The starting design is a 64-residue helical minibinder that rests its second helix, a loop and part of its third helix against the ferric uptake regulation protein of Pseudomonadota.

Target sequence: MPEERSELRKAGLKVTHPRLQILKLLEETPQKHMTADEIYRSLMSGGEEIGLATVYRVLNQFESAGLVRKHLFTDAGGTSTQACYELDEGGHHDHMVCEDTGKVIEFYDEQIEKRQEEIAREHGYEIVNHSLVMYVRPIKKA

Starting design: SNRLKRRFKRKLKRLLRRKAKMSQEEFEREMNALLAEIDASGIGDEGMDLDATVKELAAEIAAQ

Structure prediction before any mutation:
């Protein structure tokens, strides 16, 4: 965990066991976008005794320090909005969310980005920040 | 201070009591706001054991 300790210190955060374990989990997980409950359950199944409230506190501290990004996505079933967290590794990505499963797919398309900038300029604006979320479903076989 | 800790414990207990009647989004929003208040007050990890406090409060709620 030397890399995780260094990242915490660079972010201005004291090194604590919950912070190390949550950062390690977010770095190692193949699921790039996790809810606080998913993080909690993953830590618990790995044998960690880190409570859900501590997970929220650490994620809030990480977001404030710029270590993670928080996204609000509609969950599977389409009726409630959940906070999902990913490491802030720089760079911009847009997101698709599968309505059936809640799976999150990152994408970047330079032509979409340019077109968004053009639209803003046509209305007399510059884009300062944006987030594109598309809600999708699998294409059914014929 | 102990006064701040009692205030936060009271707010946290109220939130936990309401959890079953809240949506996931509402609960997360209120929990994050409270935790941000705790952090802004300067109460560090050594000043308030959050997991132990939640466990204690959950037991108090169940006993009522």

Phe27, Glu28, Met31 and Leu35, on the binder's second helix, gather around target Tyr56. Binder Asp39 and Asp45 form salt bridges with target Arg57, while binder Asp51 hydrogen-bonds to target Gly51 and Thr54. Every structure and binding outcome described here is computed rather than measured. Each trial mutates the working design, meaning the best binder so far, and is compared with it.

## Trial 1: Position 28

Mutating Glu28 to Phe makes predicted affinity fall sharply. The glutamate lies against target Tyr56 and hydrogen-bonds to it. Phenylalanine is bulkier and has no polar tip, which may suit this spot poorly, although the variant has no reliable pose to inspect.

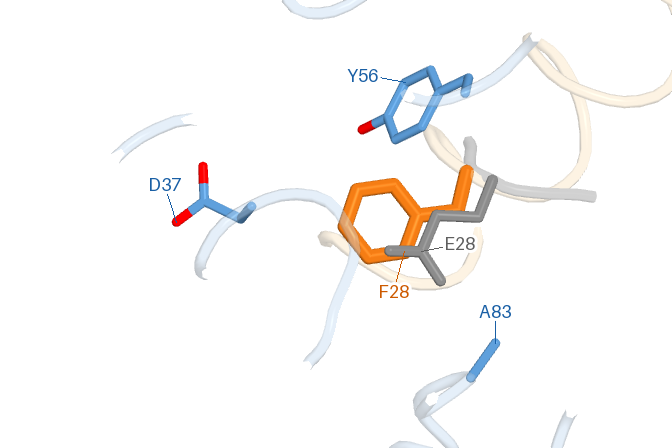
Glu28 to Phe, with the old side chain in gray, the new one in orange, and target Asp37, Tyr56 and Ala83 in blue. Each close-up shows one of several predicted models, with close polar atoms joined by dashes; some don't hold up in repeat predictions, and the text doesn't count them.

## Trial 2: Position 51

With Asp51 to Thr, predicted affinity falls. The aspartate hydrogen-bonds to target Thr54 and the backbone of target Gly51. Threonine's neutral hydroxyl probably cannot stand in for the two oxygens of a carboxylate.

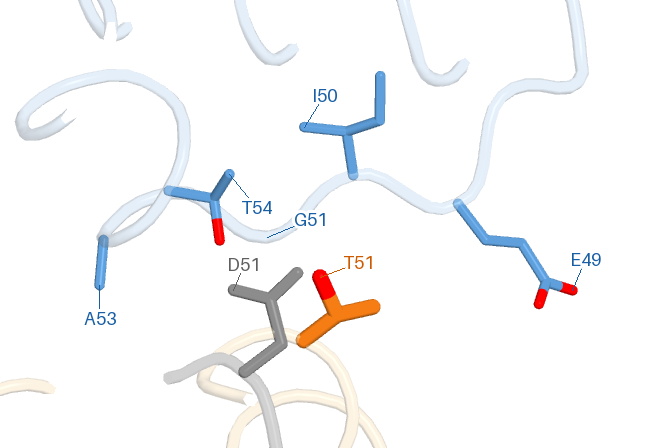
Asp51 to Thr, near target Gly51, Ala53 and Thr54.

## Trial 3: Position 35

Leu35 to Ile lowers predicted affinity. The leucine nestles against target Tyr56 and Arg57. Isoleucine is the same size but branches closer to the backbone, so shape appears to matter here.

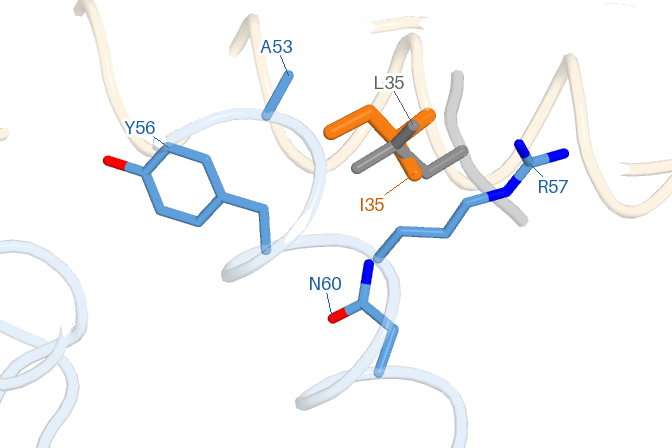
Leu35 to Ile, beside target Ala53, Tyr56, Arg57 and Asn60.

## Trial 4: Positions 28 and 50

When Glu28 to Ile is paired with Leu50 to Val, predicted affinity falls. The first removes a polar partner of target Tyr56, and the second shortens a side chain touching target Ala53 and Arg57. Either could be responsible.

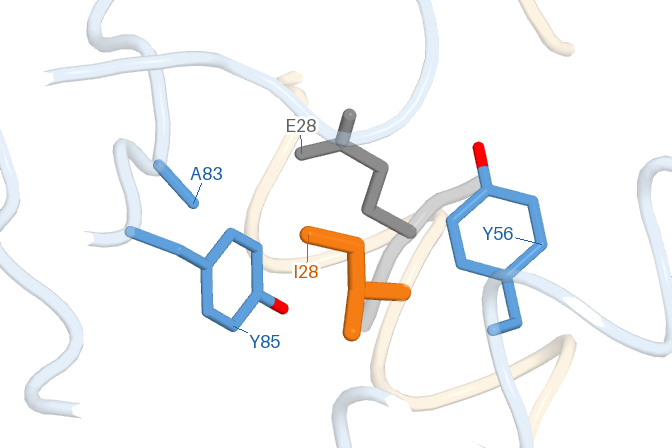
Glu28 to Ile, with target Tyr56, Ala83 and Tyr85.

## Trial 5: Position 28

Glu28 to Leu brings a steep fall in predicted affinity. The hydrogen bond to target Tyr56 becomes impossible, and the binder cannot be placed with confidence. Sizeable hydrophobic groups seem unwelcome here, even beside an aromatic ring.

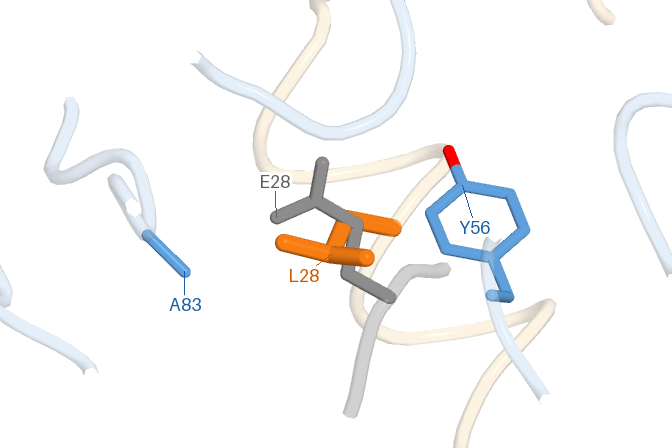
Glu28 to Leu, with target Tyr56 and Ala83.

## Trial 6: Position 39

On changing Asp39 to Pro, predicted affinity falls. Proline can make neither the aspartate's salt bridge to target Arg57 nor a side-chain hydrogen bond to target Gln61. It also lacks a backbone NH and may distort the second helix.

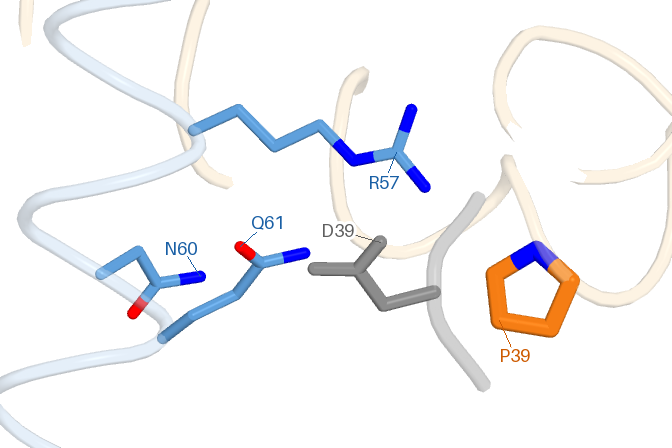
Asp39 to Pro, near target Arg57, Asn60 and Gln61.

## Trial 7: Position 25

Glu25 to Pro leaves predicted affinity about the same and is not kept. Both residues touch target Thr81, and proline is often tolerated near a helix's start. Binder Glu28 loses its hydrogen bond to target Tyr56, suggesting that this bond alone does not explain the earlier falls.

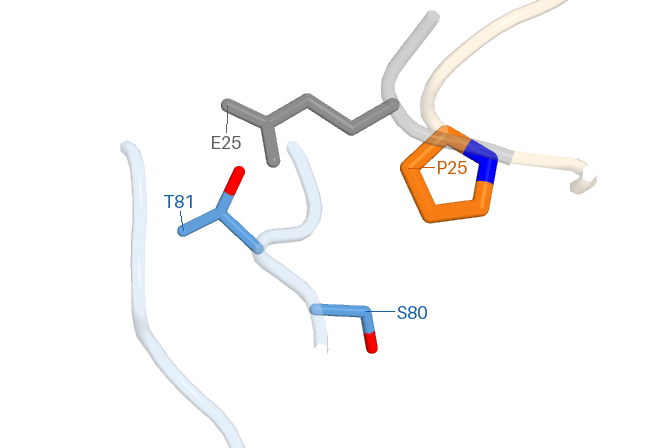
Glu25 to Pro, beside target Ser80 and Thr81.

## Trial 8: Position 28

Glu28 to Gln causes predicted affinity to fall. Glutamine keeps the length, drops the charge and could in principle still bond to target Tyr56. Without a trustworthy pose, the loss is unexplained. The starting sequence remains the working design.

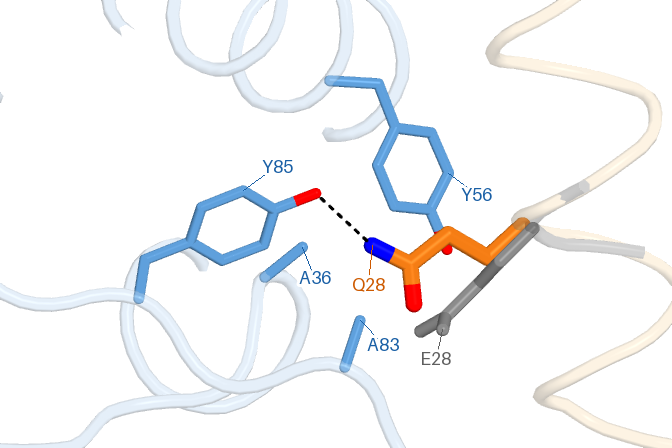
Glu28 to Gln, with target Ala36, Tyr56, Ala83 and Tyr85.

## Trial 9: Positions 20 and 28

With Ala20 to Pro and Glu28 to Ser together, predicted affinity rises, and both enter the working design. Binder position 20, in the first helix, has no lasting target contact before or after. The serine touches target Tyr56 without a hydrogen bond.

Elsewhere, binder Lys19 gains a salt bridge to target Asp37, and binder Gln24 gains contact with target Thr35 and a hydrogen bond to the backbone of target Ala83. In exchange, binder Leu35 leaves target Tyr56, and binder Ile43 and Asp51 lose hydrogen bonds to target Arg57 and Gly51, respectively. The smaller serine may let the binder settle differently, or the proline may reshape it; their effects cannot be separated.

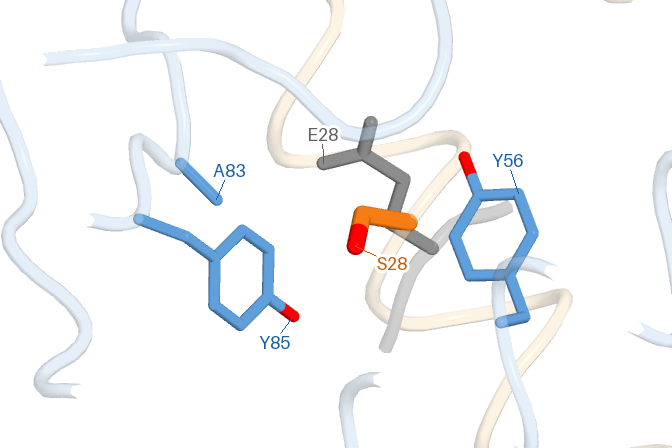
Glu28 to Ser, with target Tyr56, Ala83 and Tyr85.

## Trial 10: Position 24

Gln24 to Asp raises predicted affinity and is carried forward. The aspartate keeps the contacts with target Thr35 and Gln82 and the bond to the backbone of target Ala83, and adds a backbone-to-backbone hydrogen bond with target Thr81. Binder Ser28 now bonds to target Tyr56, though binder Asp51 loses a bond to the backbone of target Leu52. The shorter side chain may draw this end of the helix closer.

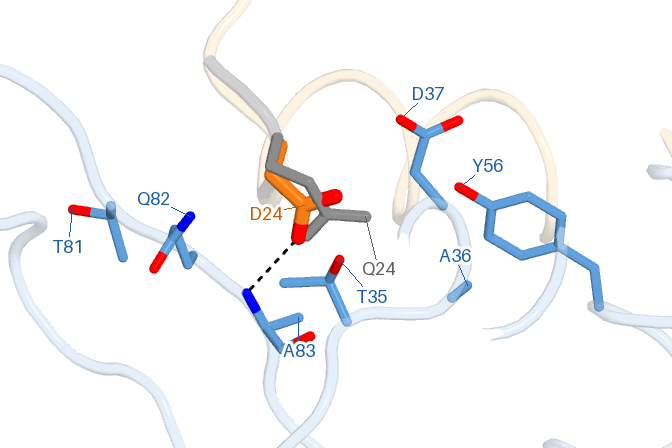
Gln24 to Asp, among target Thr35, Thr81, Gln82 and Ala83.

## Trial 11: Positions 31 and 51

Combining Met31 to Phe with Asp51 to Thr makes predicted affinity fall sharply. A rigid ring replaces the flexible methionine against target Tyr56. The aspartate that is removed bonds, in this working design, to the backbone of target Ala53 and to both backbone and side chain of target Thr54. Each mutation's share is unclear.

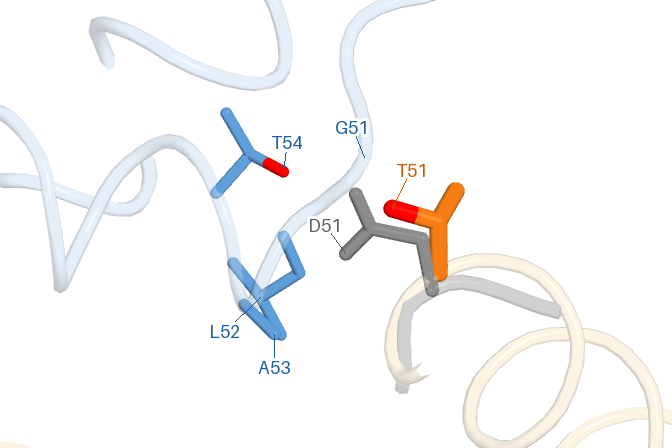
Asp51 to Thr, overlaid on the earlier design's pose, with target Gly51 through Thr54.

## Trial 12: Position 35

After Leu35 to Glu, predicted affinity falls a long way. The leucine leans on target Arg57, whose charge might seem to invite an acid. But arginine also has a hydrocarbon stem, and this position probably needs a well-shaped nonpolar group.

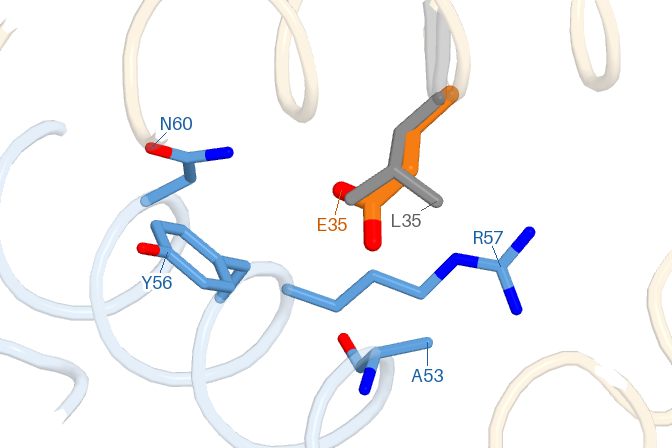
Leu35 to Glu, overlaid on the earlier design's pose, with target Tyr56 and Arg57.

## Trial 13: Positions 45 and 54

Asp45 to Tyr with Val54 to Lys produces a large fall in predicted affinity. The binder's loop gives up its salt bridge to target Arg57, and a charge replaces the valine touching target Leu52. Either change, or both, could account for it.

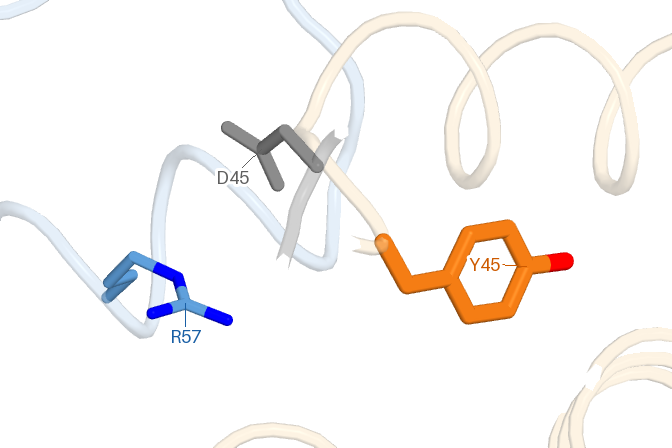
Asp45 to Tyr, beside target Arg57.

## Trial 14: Positions 24 and 51

When Asp24 to Gln accompanies Asp51 to Thr, predicted affinity falls steeply. One undoes the favorable change beside target Thr35 and Gln82, while the other removes the carboxylate at target Ala53 and Thr54. This pair alone cannot show which matters more.

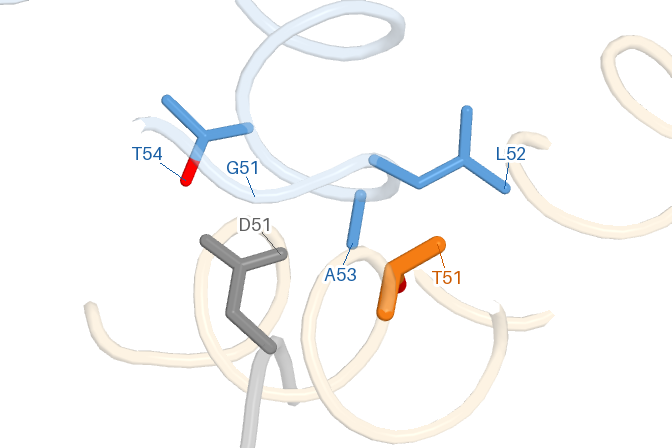
Asp51 to Thr, superimposed on the earlier design's pose, near target Gly51 through Thr54.

## Trial 15: Position 51

Asp51 to Thr alone lowers predicted affinity sharply, so it could suffice to explain trials 11 and 14. Target Ala53 and Thr54 lie at the start of a helix, where backbone NH groups lack partners. A carboxylate probably caps them much better than threonine can.

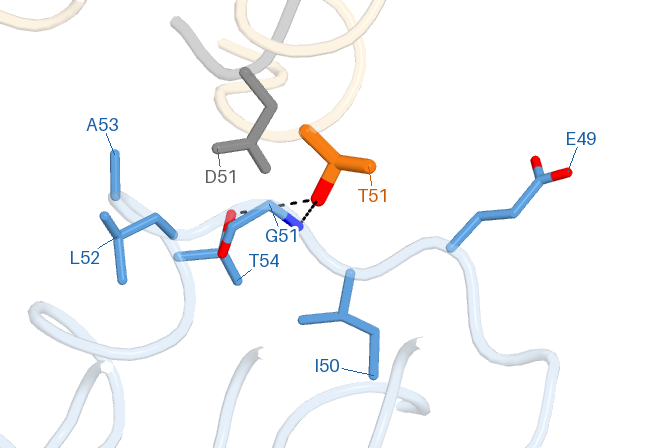
Asp51 to Thr, with target Glu49 through Thr54.

## Trial 16: Position 32

With Asn32 to Ile, predicted affinity rises, and the mutation is kept. The asparagine hydrogen-bonds to target Asn60, whereas isoleucine rests against both that residue and target Tyr56. Binder Leu35 also regains contact with the tyrosine. A broader nonpolar patch apparently outweighs the loss of the asparagine's bond and of the backbone bond between binder Asp24 and target Thr81.

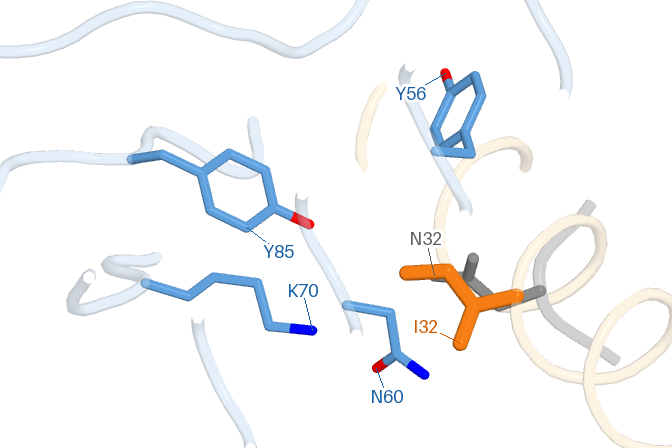
Asn32 to Ile, among target Tyr56, Asn60, Lys70 and Tyr85.

## Trial 17: Positions 2 and 8

Asn2 to Arg with Phe8 to Tyr leaves predicted affinity essentially level, and neither is kept. Both first-helix positions lack persistent target contacts before and after. Contacts shift elsewhere, with binder Leu35 trading target Tyr56 and Arg57 for target Ala53, for example, but to no clear net effect.

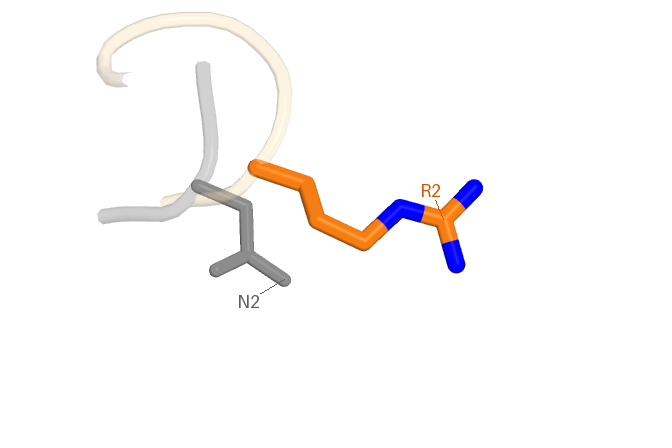
Asn2 to Arg, with no target residue near enough to draw.

## Trial 18: Position 24

Mutating Asp24 to Met makes predicted affinity fall heavily. The aspartate touches target Thr35 and Gln82 and bonds to the backbone of target Ala83, as glutamine also does. Methionine lacks a comparable polar group, which may explain why no dependable pose emerges.

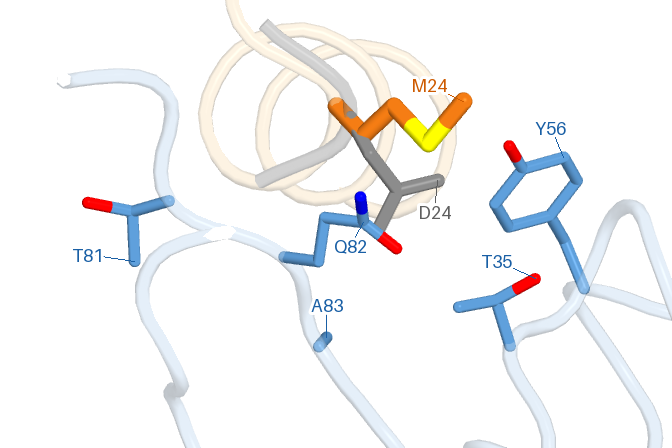
Asp24 to Met, near target Thr35, Thr81, Gln82 and Ala83.

## The resulting design

The best design is that of trial 16, carrying Ala20 to Pro, Gln24 to Asp, Glu28 to Ser and Asn32 to Ile. Its predicted affinity is far above the starting design's, and its interface is modelled with confidence.

Final design: SNRLKRRFKRKLKRLLRRKPKMSDEEFSREMIALLAEIDASGIGDEGMDLDATVKELAAEIAAQ

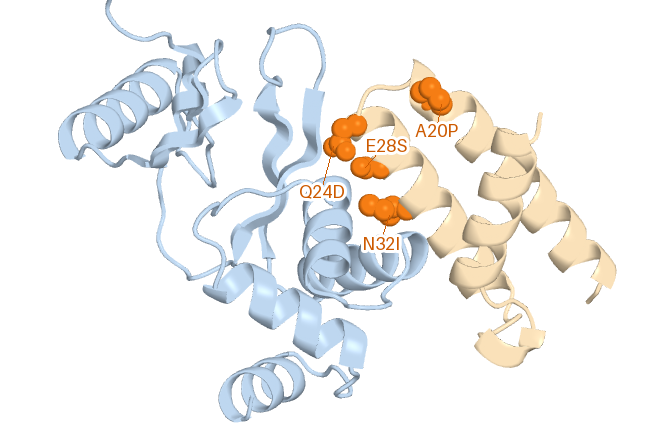
The whole final complex, with the target in pale blue, the binder in pale orange and side chains that differ from the start as orange spheres.

The predictions favor a binder that surrounds target Tyr56 with nonpolar side chains, here Phe27, Met31, Ile32 and Leu35 on one helix. Binder Ser28 offers a small polar partner for that tyrosine, though it is never tested apart from Pro20. Acidic binder residues flank the patch: Asp24 bonds to the backbone of target Ala83, Asp39 pairs with target Arg57, and Asp51 caps the target helix at Ala53 and Thr54.

On the binder, the predictions argue against large hydrophobic residues or glutamine at 28, methionine at 24, isoleucine or glutamate at 35, proline at 39 and threonine at 51. Overall, they favor close nonpolar packing around the target's tyrosine and short carboxylates facing its arginine and exposed backbone.